# Tracing a nanobody across the surface of Tae4

The surface covered by this nanobody ran from a helical patch on Tae4, with exposed tyrosines and small alanines, across to a set of loops, one of them rich in glycine. Tae4 is an amidase effector of the type VI secretion system in Gammaproteobacteria. All structures and outcomes here were computed, and none was measured in an experiment.

Target sequence: MRPSFHKLSSNFYSATAYMPNYLSGDKLYDEVGLSYQGLIKQNAAYANTCATRMSLALLKSGIIFDGRLQIKSGKFKGRYLETGAKLLADQLMRPSVFGKPKIYRPNNFSNQVLGSKGVVLFWKIDGYGGGHIDLIDSTNVDNDAECSSACYYDCREIWFWELK

Starting nanobody: QVQLQESGGGLVQPGGSLRLSCAASGFTFSGGPFSWVRQAPGEGREWVSSIIVSDDSTYYDDSVKGRFTIARDNVKNTLYLLMDSLKSDDTAVYYCTTHVGNPDDDGGPDVWGQGTQVTVSS

Co-folded model of the target and the binder:
């Protein structure tokens, strides 16, 4: 079952310092009893927090999914984060979670989702080889995903789950 | 399409300084985290430093903290590693890389440069 966009977005920490809902990566992981720098030392890819921020927002919104990184303290101790953007999207695709997304090409996505809001995965972003998962609100121009223009225009495909 | 190219390595005496550069083509340093990673002969990859572009926060391995500084220049589309007080243990090939996925994500390989050799010897 999909949460409302308002519920999910109200639980979502921004990675961008000037946003009012900003939380740094180290504070984000402190909330769940993990060391951000300790994770980065194990694998520098942990420096990317987009999927962790989405995982935590989903947990706070009552969504049940599987993940690979166990929460060590706080409200969700013993539950799991999924730190991979594509792996989290694969969890959301399950019928028991969000179900199938609509899949778009980069060149037609923005126009086709005008007036919609929800969860987006940008997959195989040019220059990265991986993905980015985030919130978008195309009902309001100020709520674009926290990603470069390469996410929107230079990726292999875009998965979108509309939320009410 | 996206390419990263490191430069600025060389031979230096202990206590010396170097500035490494990582030039990007095909994208800009405006999105995700970027890192310096090093590899000494016969050893595994070792994380050195990361910068998170969205909030400009920086992180350093304890072995280089206080001696190395990571920085970026969006105008030149270049990532830097400023290395001071170099020690023999810093001898390695230094790579810049970007990380858009997460550990063990099947998103494909991270983008890596070819590396630049830093050799610290008396």

Numbering ran sequentially along each chain, without an antibody scheme. At the start, the binder's CDR2 and neighbouring framework met target Tyr22, Tyr36, Gln37 and Lys41, while CDR3 reached target Ala45, Arg68 and Tyr128. Each mutant was built on and compared with the current lead, initially this starting design, and its changes were kept only if it ranked higher.

## 1. D55Y + T98Y + V111W

D55Y + T98Y + V111W scored far below the starting design. Binder Asp55 had hydrogen-bonded to target Tyr22, while the other two positions had only grazed the loop at target Gly127. Three large aromatics may have been hard to accommodate, but no reliable pose emerged to show this.

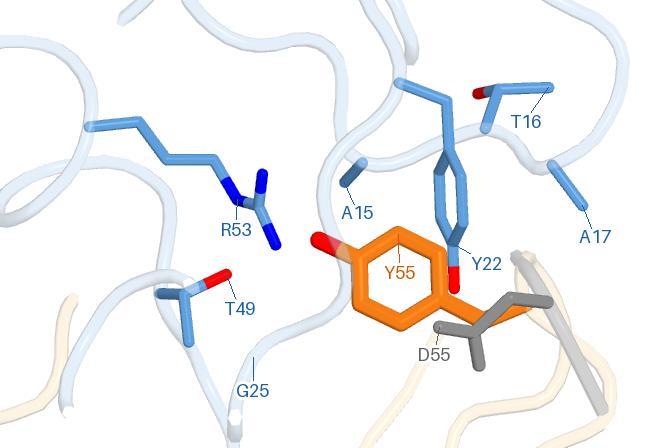
D55Y overlaid on the earlier pose near target Ala17 and Tyr22, with the old side chain gray, the new one orange and target residues blue. In every panel, a dashed line is a polar contact in that particular model; a bond that most other predictions lack is treated as absent in the text.

## 2. G31F + D55V + T98N + V111S

G31F + D55V + T98N + V111S underperformed badly in silico, with no dependable placement. Of these binder residues, only Asp55 had made a substantial contact, and valine could not supply its hydrogen bond to target Tyr22.

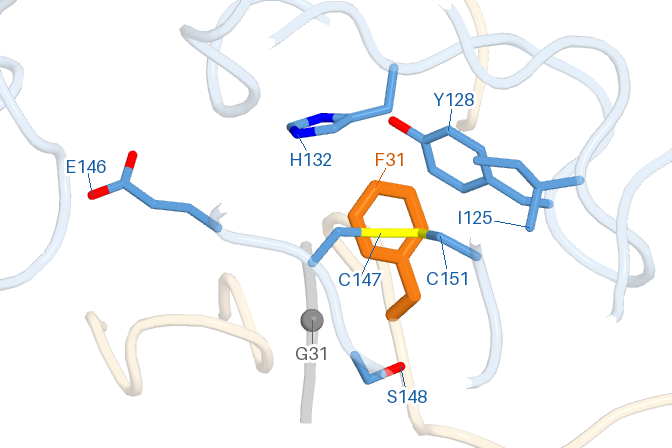
G31F beside target Tyr128, His132 and Cys147.

## 3. G32A + H99P + G108R + P109L

With G32A + H99P + G108R + P109L, the design ranked lower. Binder Pro99 kept histidine's packing against target Ala44 and Ala45, Ala32 brushed target Tyr128, and binder positions 108 and 109 lost faint contacts. Such small differences explained little, though exchanging glycines and prolines may have disturbed loop shape.

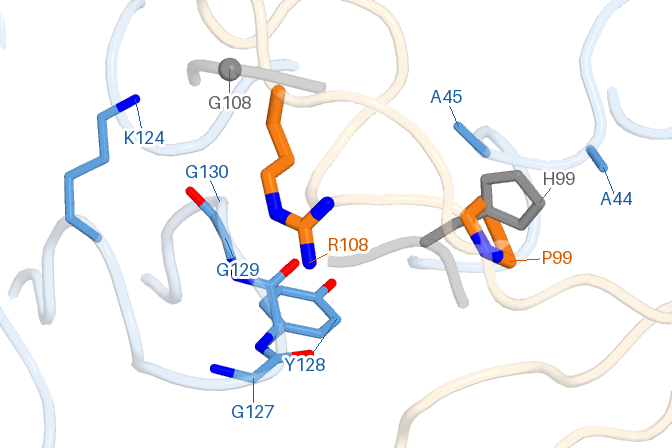
H99P + G108R with target Ala44, Ala45 and Lys124.

## 4. P33A + S54R + G107E

P33A + S54R + G107E came out ahead in the prediction and became the current lead. Binder Arg54 exchanged serine's backbone partners, target Ala15 and Ala17, for a hydrogen bond to the backbone of target Glu146. Binder Glu107 replaced glycine's backbone bonds with a salt bridge to target Lys124, while Ala33 gave up packing on target Ala47 and Asn48. The reach of the charged side chains may have helped, although no change was tested alone.

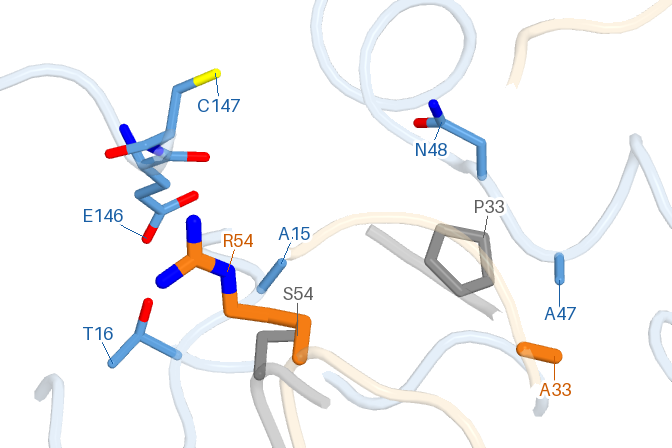
S54R + P33A among target Ala15, Ala47, Asn48 and Glu146.

## 5. G32N + S50V + D55G

G32N + S50V + D55G was predicted to be strongly deleterious, and its pose was uncertain. Binder Gly32 and Ser50 had scarcely met the target, whereas glycine at 55 removed the side chain that had packed against and bonded to target Tyr22.

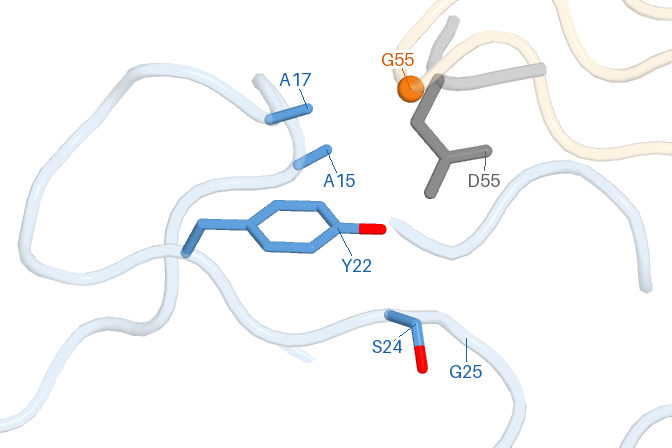
D55G near target Tyr22 and Ser24.

## 6. G32H + N102V + E107S

The mutant G32H + N102V + E107S ranked far lower than the current lead. Binder His32 gained packing on target Tyr128, but Ser107 lost the salt bridge to target Lys124, and Val102 lost a hydrogen bond to the backbone of target Gly131. Binder Asp104 also sat near target Glu82, possibly adding repulsion.

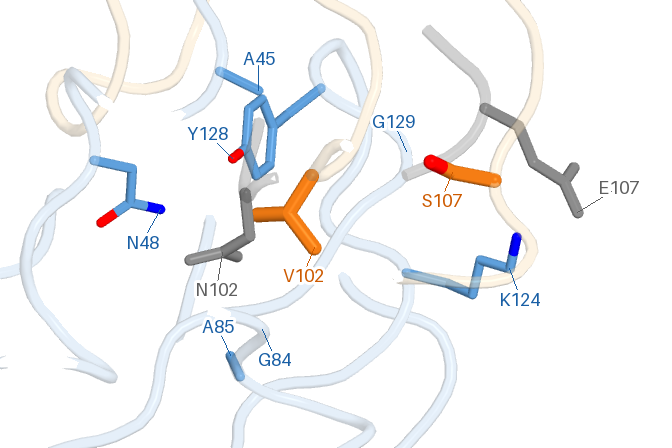
N102V + E107S with target Ala85, Lys124 and Gly129.

## 7. T28I + D55Y + Y59P

T28I + D55Y + Y59P came out far behind in the prediction, without a trustworthy pose. Binder Thr28 had bonded through its backbone to target Ser148, Asp55 had held target Tyr22, and Tyr59 had lain against target Asp26, Tyr36 and Gln37. Proline removed that last ring and may have distorted the strand.

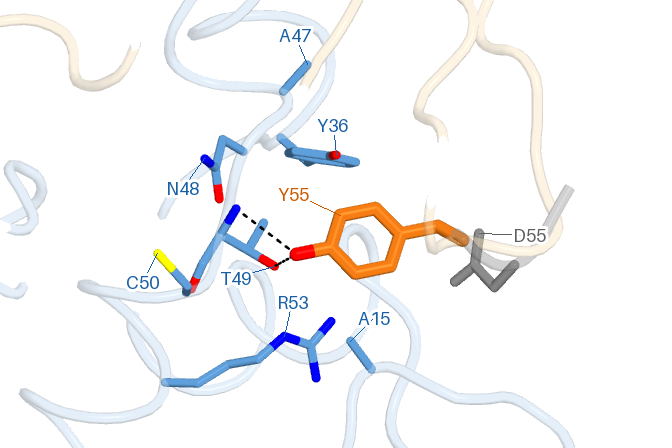
D55Y with target Ala15, Tyr36 and Thr49.

## 8. F29Y + S30D + V100I + N102G

F29Y + S30D + V100I + N102G outperformed the current lead in silico, and all four changes were carried forward. Binder Tyr29 retained phenylalanine's packing among target Ile125, Tyr128, Cys147 and Cys151, and added hydrogen bonds to target Asn48 and His132. A hydroxyl-tipped ring plausibly suited this partly polar pocket, though its effect was not isolated. Binder Asp30 stayed peripheral, Ile100 still rested on target Tyr128, and Gly102 kept only faint contacts.

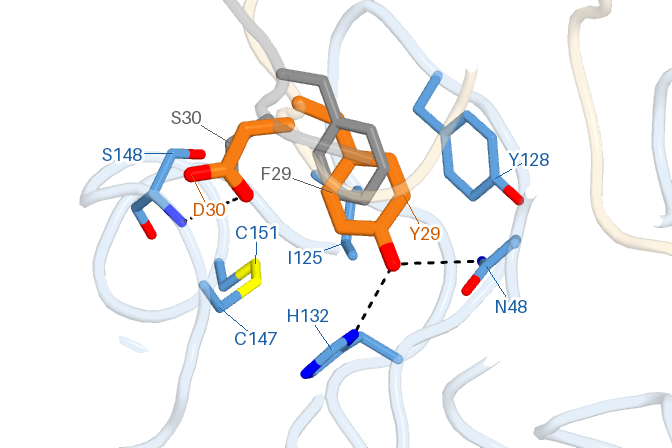
F29Y + S30D among target Asn48, Tyr128, His132 and Ser148.

## 9. Y29F + G31E + G102R

Y29F + G31E + G102R scored far below the current lead. The pose shifted, and binder Phe29 lost steady contact, although Glu31 bonded to target Ser148 and Arg102 to the backbone of target Gly131. Phenylalanine had occupied the pocket in an earlier lead, so the accompanying changes may have helped displace it.

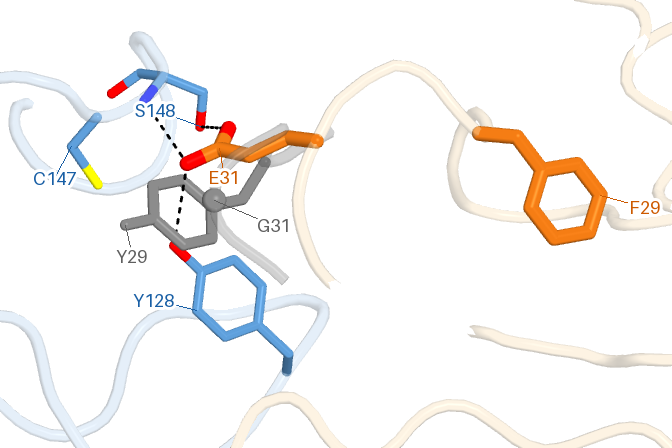
Y29F + G31E near target Tyr128, Cys147 and Ser148, with the old binder overlaid on the new pose.

## 10. T28R + D55I + Y59K

For T28R + D55I + Y59K, the predicted effect was severely deleterious, and the binder could not be placed reliably. All three original residues had made hydrogen bonds to the target. Isoleucine offered target Tyr22 no polar side chain, and lysine probably made a poor substitute for the ring against target Tyr36.

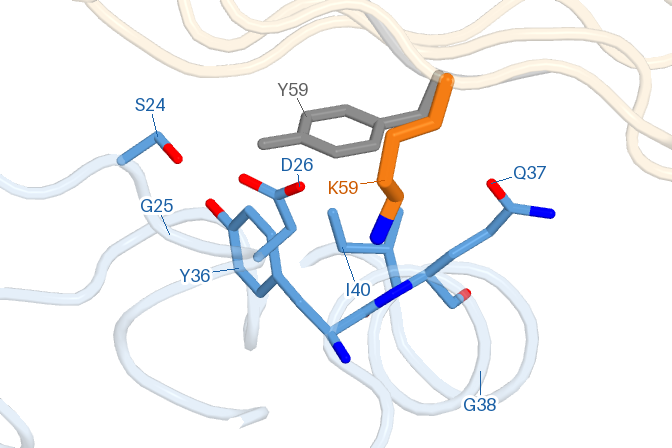
Y59K overlaid on the earlier pose, beside target Asp26, Tyr36 and Gln37.

## 11. D30Y + G32I + D55S

D30Y + G32I + D55S underperformed in silico. Binder Tyr30 and Ile32 gained packing on target Ser148 and Tyr128 respectively, but the shorter Ser55 let go of target Tyr22. The salt bridge from binder Asp61 to target Lys41 also vanished. Added packing apparently did not compensate for these polar losses.

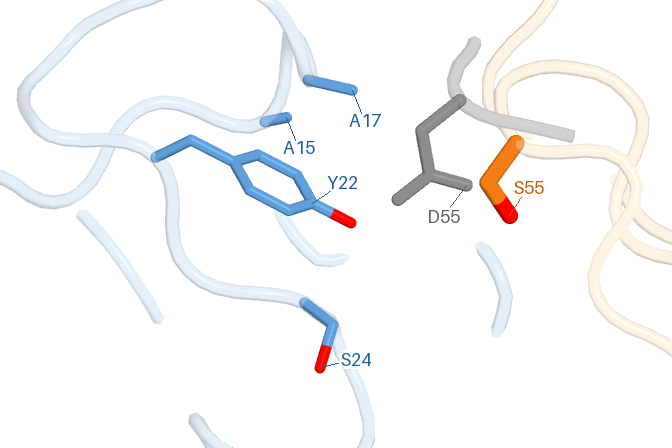
D55S beside target Ala17 and Tyr22.

## 12. I52Y + G102E + P103F

I52Y + G102E + P103F ranked much lower and gave no convincing pose. Binder Ile52 had packed against target Tyr36, and Pro103, next to the lightly engaged Gly102, had nestled against target Ala45, Tyr46 and Thr83. Enlarging all three may have crowded the interface.

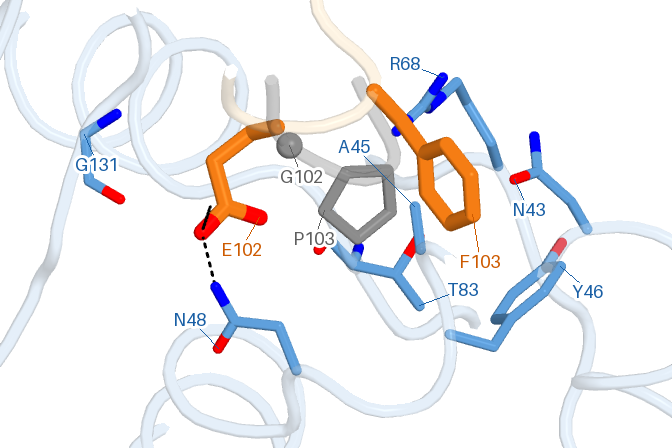
P103F + G102E with target Ala45, Tyr46, Arg68 and Thr83.

## 13. Y29N + D30K + I100H

In the prediction, Y29N + D30K + I100H came out far behind. The binder shifted, and its Asn29 kept only target Tyr128 among tyrosine's partners, suggesting that a small polar group could not replace the ring. Binder His100 still met target Tyr128, and Lys30 leaned on target Ser148.

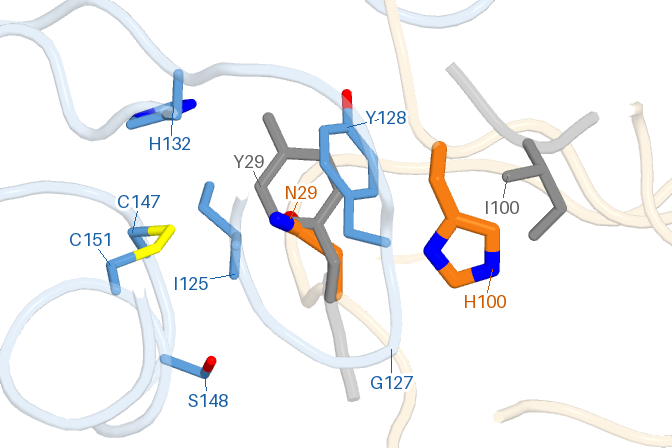
Y29N + I100H near target Ile125, Tyr128 and His132.

## 14. G32M + A33Y + G101M + D104L

G32M + A33Y + G101M + D104L scored a long way below the current lead, with its placement unresolved. Binder Gly32 and Ala33 had skimmed target Ala47, Gly101 had bonded backbone to backbone with target Tyr128, and Asp104 had rested on target Gly84 and Leu87. Extra bulk perhaps prevented such close approach.

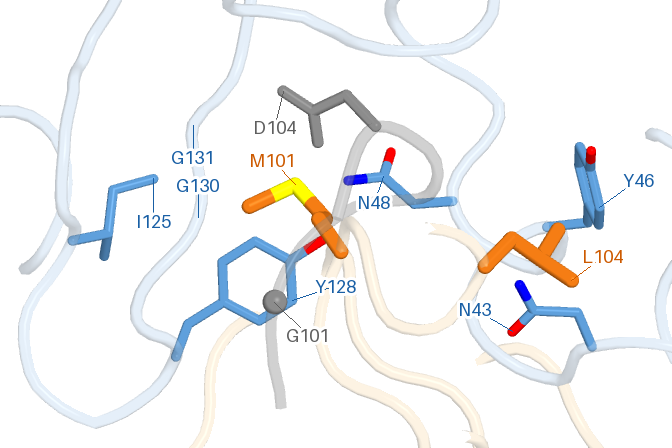
G101M + D104L overlaid on the earlier pose, near target Tyr46, Tyr128 and Gly130.

## 15. Y29L + I52V + G101Y

Y29L + I52V + G101Y was predicted to be deleterious. In a shifted pose, binder Leu29 had no stable contact, and the smaller Val52 only grazed target Tyr36. Binder Tyr101 packed against target Gly130 but lost glycine's backbone bonds to target Tyr128. Any of these losses could have contributed.

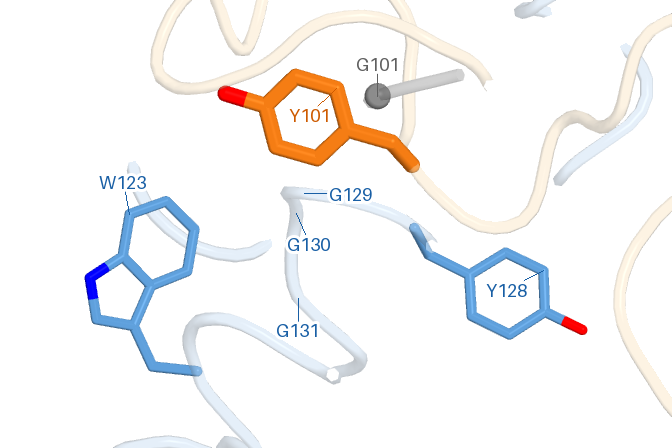
G101Y beside target Tyr128, Gly129 and Gly130.

## 16. T28I + V53L + D106P

T28I + V53L + D106P scored above the current lead and replaced it. Binder Ile28 surrendered hydrogen bonds to target Asp126 and Ser148, but neighbouring binder Phe27 gained packing on target Ile125 and Ala150. Binder Pro106 formed a backbone hydrogen bond to target Asn43, while Leu53 made no lasting contact. The new packing or a stiffer CDR3 may have helped, but their contributions could not be separated.

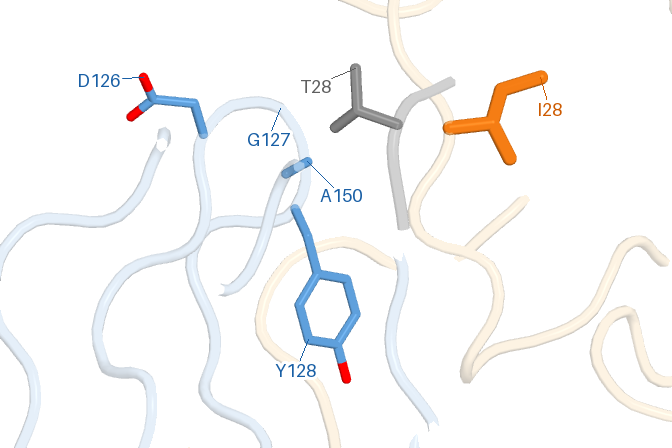
T28I near target Asp126, Gly127 and Ala150.

## 17. G31L + I52V + D55M + D104Y

G31L + I52V + D55M + D104Y underperformed heavily in silico. Binder Asp104 had hydrogen-bonded to the backbone of target Ala85, Lys86 and Leu87, at the start of a helix, where carboxylates often sit well. Tyrosine lay against target Arg68 instead, and binder Met55 left target Tyr22 for Tyr36. These losses seemingly outweighed new contacts from binder Leu31 to target Asn48, Tyr128 and His132, and from Val52 to target Ala47.

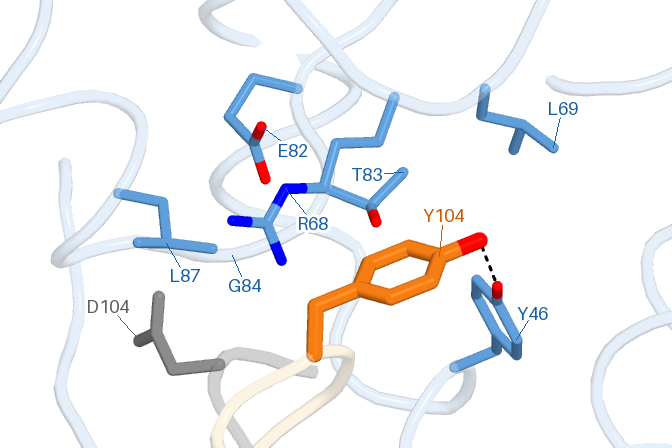
D104Y with target Arg68, Gly84 and Leu87.

## 18. D30P + I52L + Y59S + G102T

With D30P + I52L + Y59S + G102T, the design ranked far lower and had no credible pose. Binder Asp30 and Gly102 had made only glancing contacts, but Ile52 and Tyr59 had both packed against target Tyr36. Reshaping one and shortening the other may have undermined that patch.

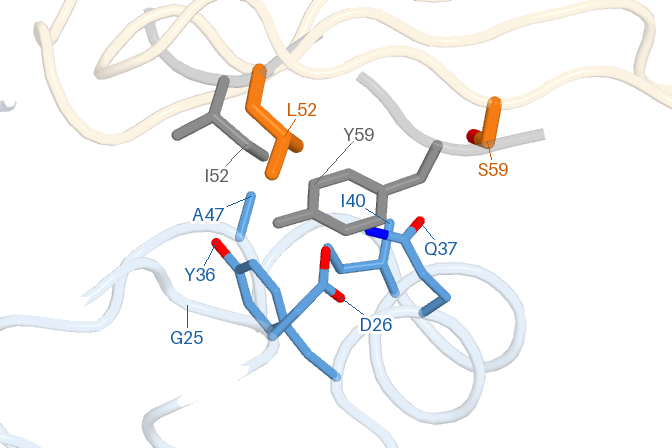
Y59S + I52L near target Asp26, Tyr36 and Gln37.

## What Tae4 asked of a binder

Mutant 16 was the best design overall and ranked far higher than the start, with a confidently predicted interface. It carried T28I + F29Y + S30D + P33A + V53L + S54R + V100I + N102G + D106P + G107E.

Final sequence: QVQLQESGGGLVQPGGSLRLSCAASGFIYDGGAFSWVRQAPGEGREWVSSIILRDDSTYYDDSVKGRFTIARDNVKNTLYLLMDSLKSDDTAVYYCTTHIGGPDDPEGPDVWGQGTQVTVSS

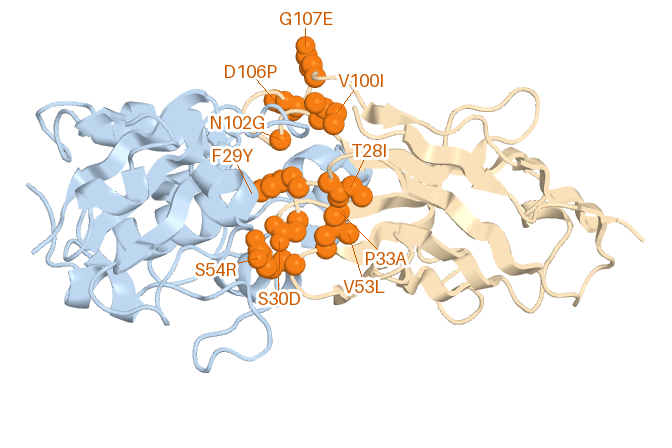
The whole final complex, with Tae4 pale blue, the binder pale orange and side chains that differ from the start as orange spheres.

Because changes always came in groups, the preferences at single positions remained inferences. In the binder's CDR1, the predictions favored aromatics: Phe27 against target Ile125 and Ala150, and Tyr29 packing on target Tyr128 while bonding to target Asn48 and His132. In CDR2, they favored a long Arg54 reaching target Glu146, a short carboxylate at 55 for target Tyr22, and the branched Ile52 and aromatic Tyr59 against target Tyr36. Framework Trp47 and Asp61, never varied, met target Lys41.

In CDR3, the predictions favored compact residues: glycines at 101 and 102 beside target Tyr128, Pro103 against target Tyr46, Asp104 bonding to the target backbone from Ala85 to Leu87, and Pro106 by target Asn43. The salt bridge from binder Glu107 was not among the final contacts.

The predictions disfavored every mutant that replaced binder Asp55, Tyr59, Ile52 or the acquired Tyr29, or that enlarged a glycine at 31, 32, 101 or 102, even when new contacts appeared in exchange.